One tyrosine on a strand of this target lies where two of the binder's helices come together, with leucine, tryptophan, isoleucine and methionine side chains gathered around it. The target is a DUF6883 domain-containing protein from Cyanobacteriota, and its partner here is a helical minibinder of 70 residues.

Target sequence: MKLPNGHLADLGNKIEEYSLNLNHQAGKNKAILFASKLGITLENAELLKQALKEAAINEDVIIQKTNEYGTHYNMKFWLQTEVGESLILAAWIIRSGETFPRLTNCYPVKK

Starting binder: DPEFEKFLSQIYEAFDNALDEGKSLEEAKKIKDDFVAKAKKLDFSEEELEEIDEVLESWLAIFKFMEEQQ

Computed backbone of the complex, before any changes:
């Protein structure tokens, strides 16, 4: 299935704060993987943001779970850059009372 | 809220390290349970509790996927 209302996906601040910040202990290992596998850092963060926005429209998802806070979706997609390629795991939520997906996490697979 | 932001940072750090160390989904579920117990002892708003749940469940999704790739 596709992510509902994927054209309205909200990435929030998760990319800059928790995915690409090498100076932040709360995600340093993830930031190292994005840099080493794909060449993605805070300096070119828009590359990852655009890939996630396109994936939100075009890629398949599965429902991980539905709870009192909303429906959680899991996504996987390939991302290729000039540096390399990786399978990307992305987690989304549509909160109870809202109609659009919010990015909750993303992670590049090591292999 | 500084207490809330610190709590989220602790969650991210714990799971990022656990994944890098190769911990299992079962171990990740224990980490989640510990954070849930800690959150109940703190005075977070319902909106803050919602975001805590989203972050915890997002990390379990990552661990589940990594286990399925083996």
């Amino acid at each position: 299935m596709k992510l509902p209302n994927g054209h309205l996906a909200d990435l929030g601040n998760k990319i800059e704060e928790y995915s690409l910040n090498l100076n932040h202990q709360a995600g340093k290992n993830k930031a190292i993987l994005f840099a080493s596998k794909l060449g993605i850092t805070l300096e070119n963060a828009e590359l990852l943001k655009q890939a996630l926005k396109e994936a939100a429209i075009n890629e398949d998802v599965i429902i991980q779970k539905t709870n009192e806070y909303g429906t959680h979706y899991n996504m996987k997609f390939w991302l290729q850059t000039e540096v390399g390629e990786s399978l990307i795991l992305a987690a989304w939520i549509i909160r109870s009372g809202e109609t659009f997906p919010r990015l909750t996490n993303c992670y590049p697979v090591k292999k | 809220d500084p207490e809330f932001e610190k709590f989220l940072s602790q969650i991210y750090e714990a799971f990022d390290n656990a994944l890098d160390e190769g911990k299992s989904l079962e171990e990740a579920k224990k980490i989640k349970d510990d954070f849930v117990a800690k959150a109940k002892k703190l005075d977070f708003s319902e909106e803050e509790l919602e975001e805590i749940d989203e972050v915890l469940e997002s990390w379990l999704a990552i661990f589940k996927f990594m286990e399925e790739q083996q």

Every structure and every effect on binding described here is a computed prediction, not a measurement.

That tyrosine is the target's Y107. Binder helix 1 runs beside target residues 24–30, while helix 3 lies across the strands. Changes are always to the binder, and each design is built on and compared with the baseline, the best design so far.

## Design 1: L19W+I62W

Binder L19, in helix 1, rests on target Y107, and binder I62, in helix 3, touches target N105 and Y107. The prediction for L19W+I62W is greatly impaired binding. No reliable pose emerges. Two bulky rings may overcrowd the same tyrosine, though neither is tested alone.

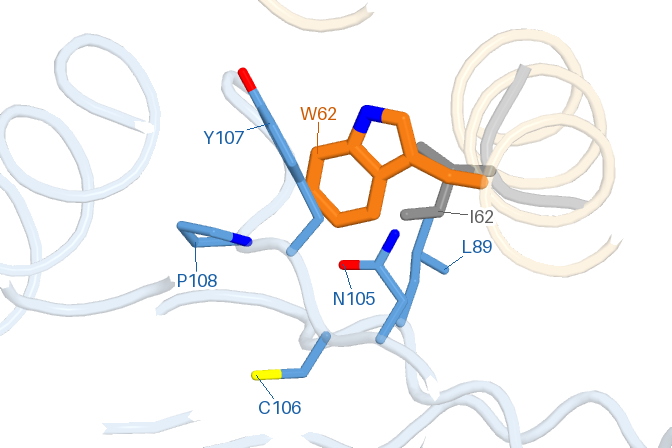
I62W laid onto the earlier pose near target N105 and Y107, with the old side chain gray, the new one orange and target residues blue. The close-ups each come from a single predicted structure, whose polar contacts are dashed; the text goes by what most predictions agree on, which may be fewer bonds.

## Design 2: D16G

Binder D16, in helix 1, sits against target G27 and N29, hydrogen bonding to N29 and to the backbone of K28, N29 and K30. D16G is a probable impairment, and a large one. Glycine only grazes target N29, and neighboring helix 1 contacts loosen. A carboxylate suits the exposed backbone NH groups at the start of a helix, so the aspartate likely caps this target helix. Glycine cannot, and may also destabilize its own helix.

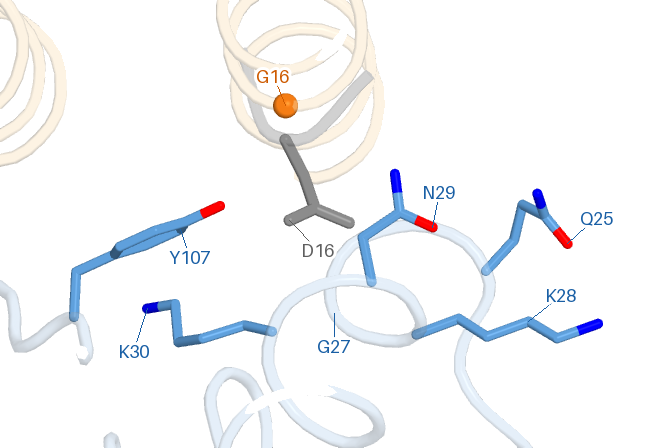
D16G beside target G27, K28, N29 and K30.

## Design 3: E57Q

Binder E57, in helix 3, hydrogen bonds to target Q64, lies against K65 and H72, and forms a salt bridge with K65. For E57Q, the computed call is no real difference. Glutamine keeps the packing but loses the salt bridge and hydrogen bonds, suggesting that these add little here.

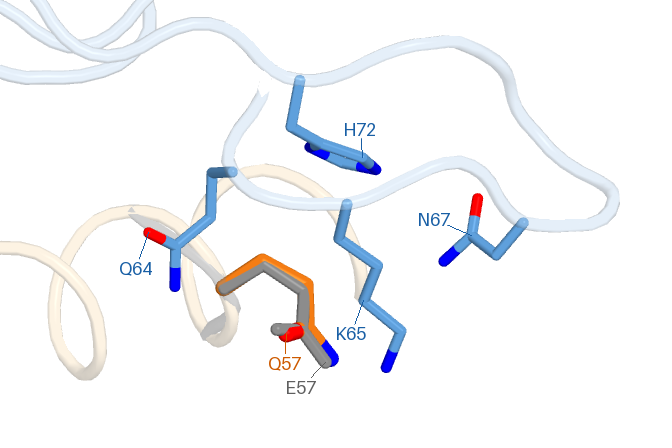
E57Q among target Q64, K65 and H72.

## Design 4: E51Q

Binder E51, in helix 3, forms a salt bridge with target K14. E51Q is expected to leave binding about as it is. The bridge disappears, and glutamine merely brushes target R95. Exposed ion pairs often contribute little, because water solvates the separated charges well.

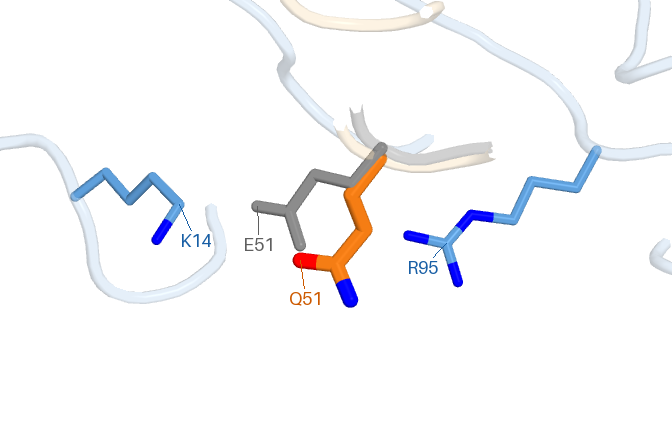
E51Q with target K14 and R95.

## Design 5: E13M+D16G

Binder E13, in helix 1, touches target Q25 and A26, a turn away from D16 and its bonds to the target backbone. Versus the baseline, E13M+D16G is predicted to bind far worse. Methionine reaches only target Q25, and glycine hardly meets N29. D16G alone already does comparable harm, and methionine evidently cannot make up for it.

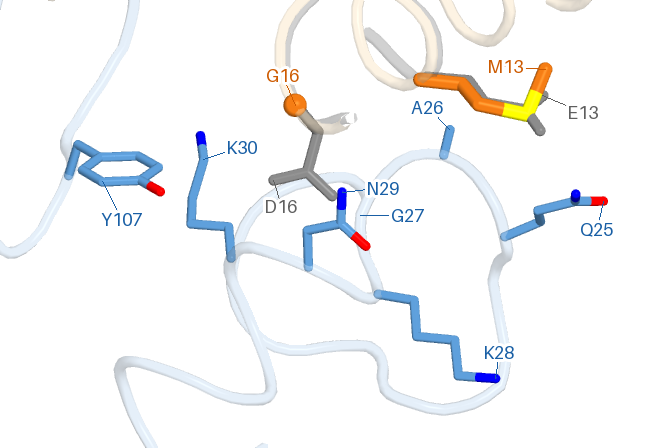
E13M+D16G along target Q25 to K30.

## Design 6: V55L+E57D

In helix 3, binder V55 grazes target K14, while E57 contacts target Q64, K65 and H72. V55L+E57D leaves predicted binding essentially unchanged. Leucine only skims target T104 and N105. Aspartate keeps the packing, the salt bridge and the backbone hydrogen bond to Q64, so both changes seem to preserve what matters.

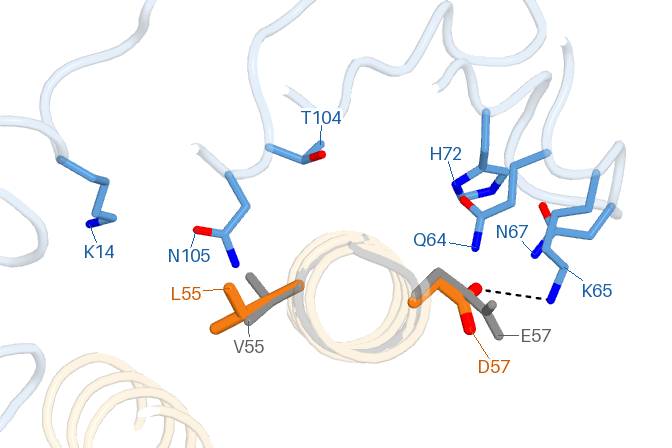
V55L+E57D near target K65, H72, T104 and N105.

## Design 7: S9R+E50D

Binder S9, in helix 1, lightly touches target Y18, H24 and A26. Binder E50, in helix 3, lies against target Y69 and forms a salt bridge with R95. The model indicates severely impaired binding for S9R+E50D and finds no dependable pose. Arginine may be too large for its spot, or aspartate too short to reach its partners; the pair cannot tell us which.

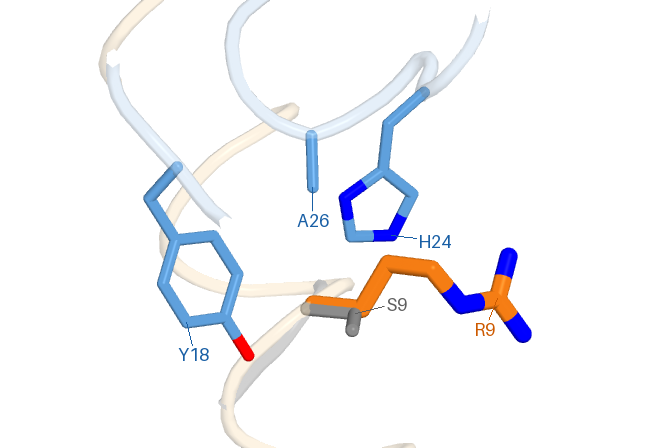
S9R laid onto the earlier pose beside target Y18, H24 and A26.

## Design 8: D16G+D20E

Binder D16 bonds to the backbone of target residues 28–30, and D20, a turn further along, touches target N29 and forms a salt bridge with K110. D16G+D20E is a probable heavy loss. Both new residues just graze target N29, and the bridge is gone. Losing D16 is enough to explain this, leaving the effect of D20E unknown.

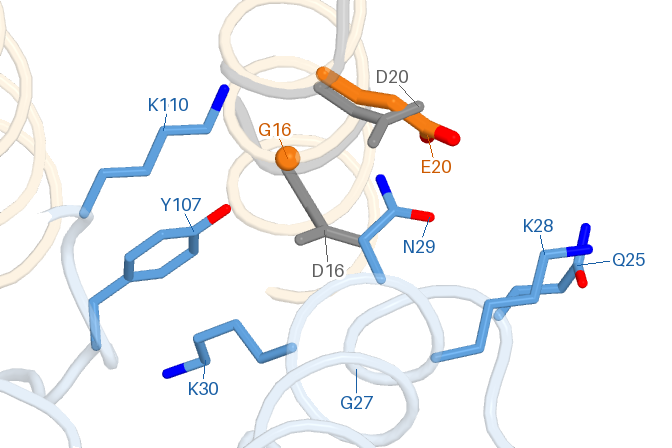
D16G+D20E near target N29, K30 and K110.

## Design 9: E54R+E57D

Binder E54, in helix 3, lies against target I93, R95 and T104 and pairs with the charge of R95, while E57 pairs with target K65. For E54R+E57D, the computed call is much worse. The binder has no convincing placement. Since E57D is tolerated in design 6, suspicion falls on E54R, which would put one arginine against another.

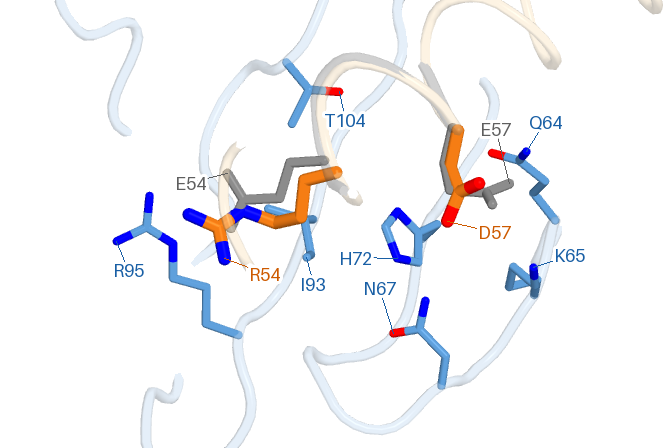
E54R+E57D laid onto the earlier pose near target K65, I93, R95 and T104.

## Design 10: S9D+L60I

Binder S9 makes only glancing contact with target Y18, H24 and A26, and L60, in helix 3, has no steady contact. S9D+L60I is expected to improve binding and becomes the baseline. Aspartate hydrogen bonds to target Y18 and packs against Y18 and A26, whereas isoleucine barely reaches Q64. A short acceptor suits a tyrosine hydroxyl, making D9 the likelier contributor, though the changes are not separated.

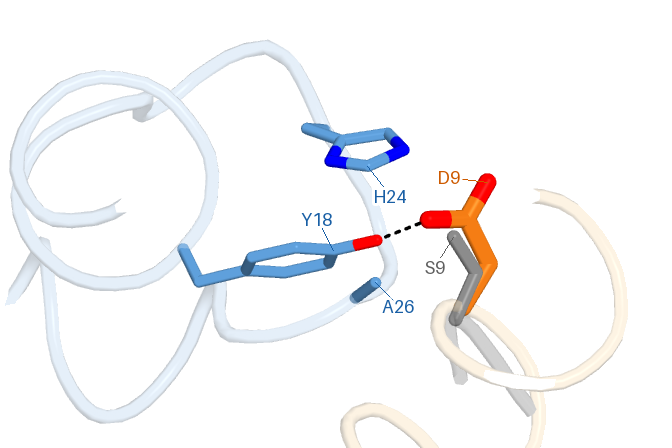
S9D beside target Y18, H24 and A26.

## Design 11: D16S+E54R

In the new baseline, binder D16 keeps its bonds to target residues 28–30 and also hydrogen bonds to Y107. Binder E54 touches target I93 and pairs with R95. Against this baseline, D16S+E54R is predicted to bind far worse, and no trustworthy pose is found. Serine probably cannot replace the carboxylate's network, and arginine would repel R95; either could be responsible.

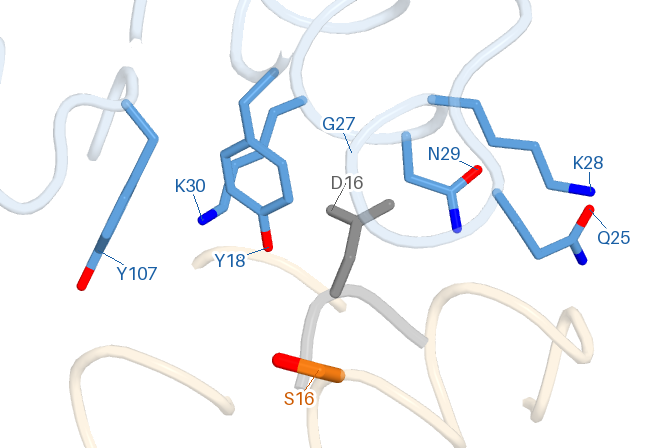
D16S near target K28, N29, K30 and Y107.

## Design 12: D16G

Binder D16 links target residues 28–30 with Y107, now with D9 present further along helix 1. D16G sharply weakens modelled binding. Glycine has no lasting contact, and binder D9, E13 and D20 each lose some packing. The aspartate appears to position much of helix 1, a job that D9 cannot take over.

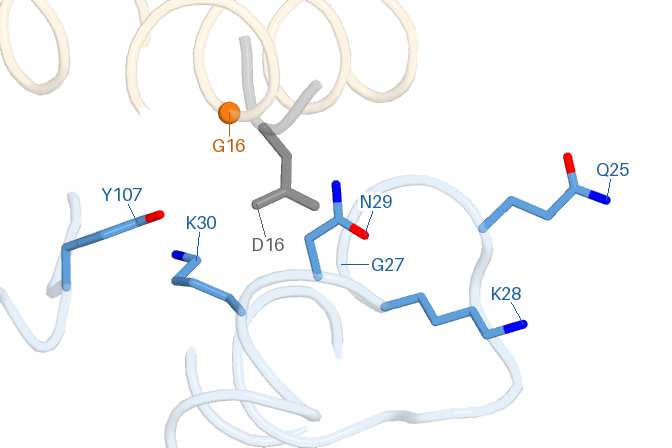
D16G with target G27 to K30 and Y107.

## Design 13: Y12E

Binder Y12, in helix 1, lies against target Y18 and A26. The prediction for Y12E is impaired binding. Glutamate touches the same residues, so the partners alone do not explain the loss. An aromatic ring plausibly covers this patch better than a flexible, charged chain.

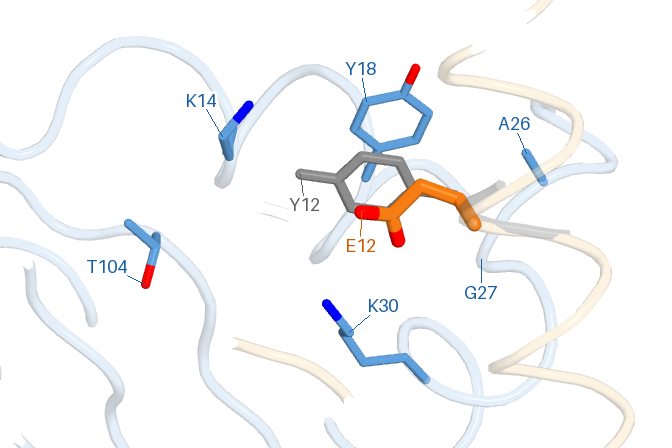
Y12E beside target Y18 and A26.

## Design 14: S58D

Binder S58, in helix 3, sits against target T104 and N105 and hydrogen bonds to N105. S58D is probably a major impairment. Aspartate leaves N105, hydrogen bonds to target H72 and T104, and touches A91, while binder W59 loses target K30. New hydrogen bonds need not mean a better interface: these may not repay the cost of burying a charge and shifting the neighbors.

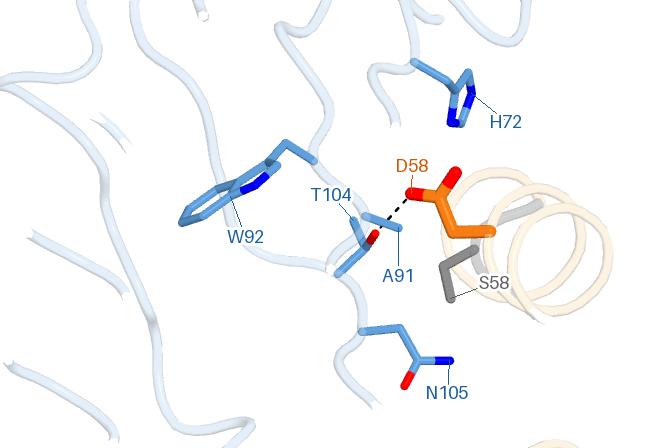
S58D among target H72, A91, T104 and N105.

## Design 15: L19F+D20Q

Binder L19 rests on target Y107. Binder D20 touches target N29 and holds K110 through a salt bridge and a backbone hydrogen bond. For L19F+D20Q, the computed call is worse. Phenylalanine still meets Y107, but glutamine keeps only N29, and binder M66 loses Y107. Crowding at the tyrosine or the lost links to K110 could account for this.

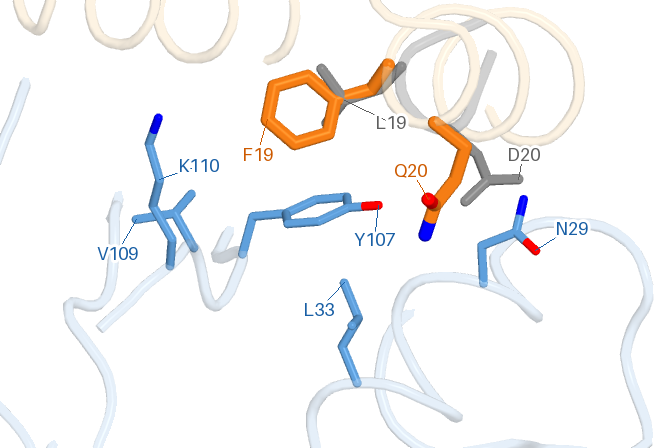
L19F+D20Q near target N29, Y107 and K110.

## Design 16: D9F+F65Y

Binder D9 hydrogen bonds to target Y18 and touches A26, while binder F65, in helix 3, lies on target N74, M75, K76 and L89. D9F+F65Y is expected to weaken binding greatly. Phenylalanine at 9 packs against target Y18, H24 and A26 without the hydrogen bond, and tyrosine at 65 loses M75. The missing bond fits design 10, but the added hydroxyl at 65 may also be unwelcome.

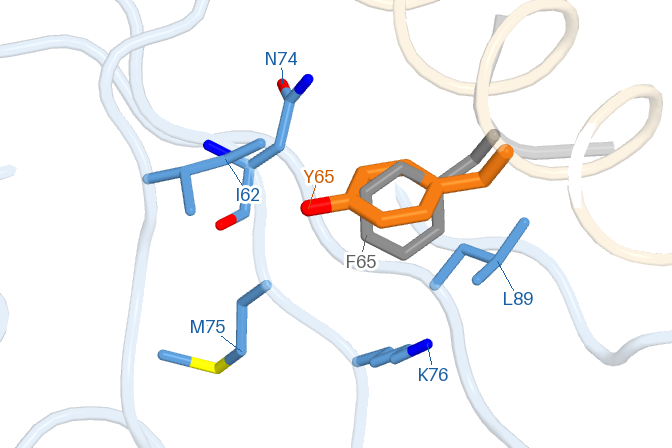
F65Y beside target N74, M75, K76 and L89.

## Design 17: E5R

Binder E5, early in helix 1, only brushes target Y18. Relative to the baseline, E5R is predicted to bind about equally well, and it is not kept. Arginine gains a salt bridge with target E17, but a charge pair at the rim again seems to count for little.

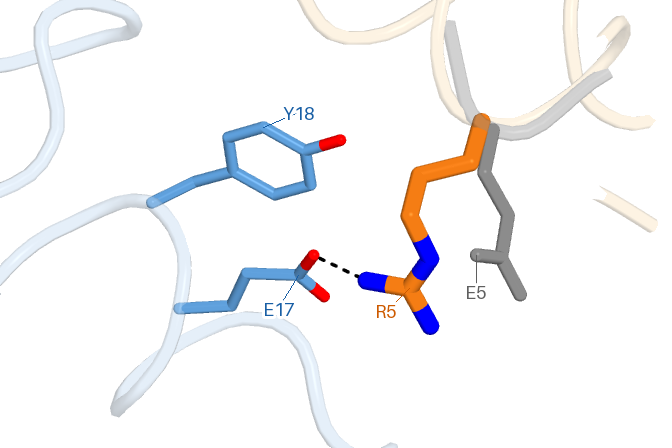
E5R with target E17 and Y18.

## Design 18: L49K+E50Q

In helix 3, binder L49 grazes target Y69, and E50 lies against Y69 and R95, forming a salt bridge with the latter. L49K+E50Q strengthens predicted binding and becomes the baseline. Lysine packs on Y69, while glutamine keeps its packing and trades the bridge for a hydrogen bond to the Y69 backbone. An amide can donate that bond where a carboxylate cannot. A closer grip on this loop may explain the gain, though neither change earns sole credit.

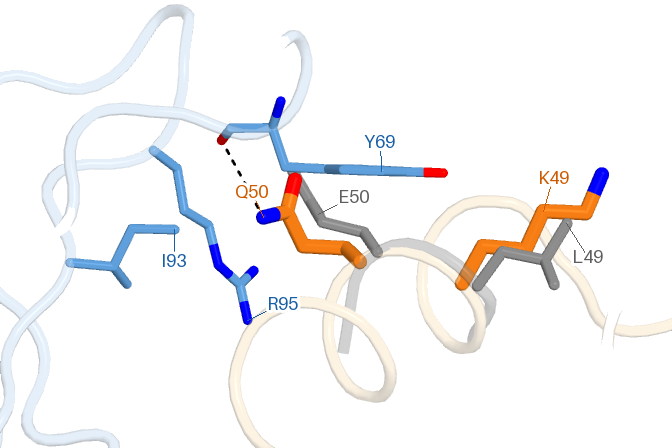
L49K+E50Q beside target Y69 and R95.

## Design 19: E57W

Binder E57 packs against target K65 and H72, with a salt bridge to K65 and a backbone hydrogen bond to Q64. The model points to improved binding for E57W, which is carried forward. Tryptophan gives up the bridge but keeps the other contacts; elsewhere, binder D16 bonds to target Y107 and L19 reaches K110. With glutamine and aspartate making little difference here, the likely advantage is a broad ring covering the lysine chain and histidine.

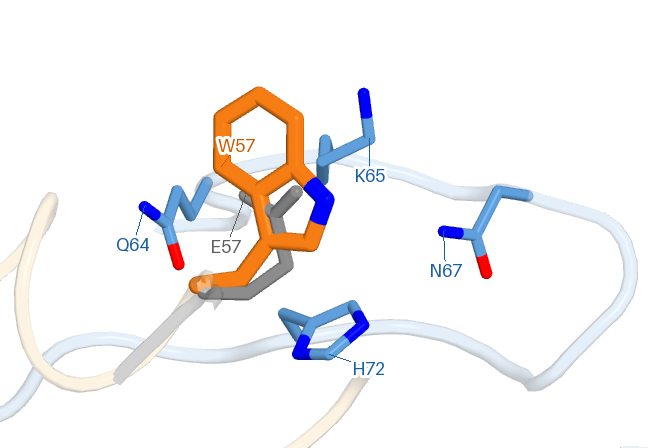
E57W among target Q64, K65 and H72.

## What the target wants

The best design is design 19, carrying S9D+L49K+E50Q+E57W+L60I, and it is predicted to bind far better than the start, with a confidently modelled interface.

Final binder: DPEFEKFLDQIYEAFDNALDEGKSLEEAKKIKDDFVAKAKKLDFSEEEKQEIDEVLWSWIAIFKFMEEQQ

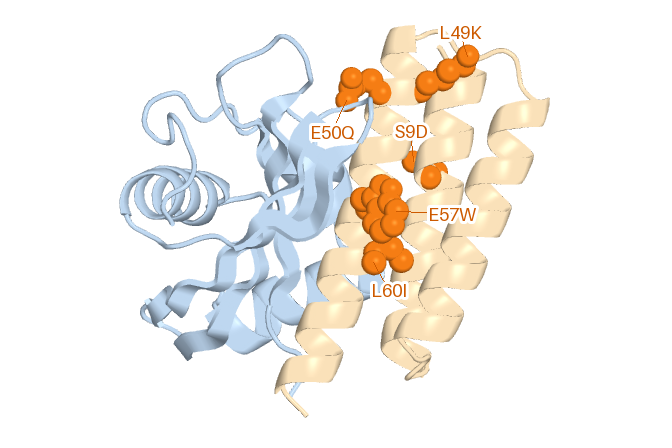
The final complex, with the target pale blue, the binder pale orange and side chains that differ from the start as orange spheres.

On binder helix 1, the predictions most clearly favor aspartate at 16, facing the backbone of target residues 28–30. They also favor an aromatic ring at 12 and, less certainly, a short hydrogen-bond acceptor at 9, both beside target Y18.

On helix 3, they favor small, neutral serine at 58, tryptophan at 57 over target K65 and H72, and the lysine and glutamine pair at 49 and 50 against target Y69. Glutamate at 54 seems worth keeping opposite target R95. Binder L19, W59, I62 and M66 surround target Y107, with F65 on the neighboring strands, though none of these is tested alone.

The predictions argue against removing the carboxylate at 16 or putting an acid at 12 or 58. Evidence from paired changes also warns against arginine at 54, large side chains at 9 and extra bulk around target Y107. Salt bridges from binder positions 5, 51 and 57 appear to matter little, so the model seems to reward backbone hydrogen bonds and well-fitted packing more than exposed charge pairs.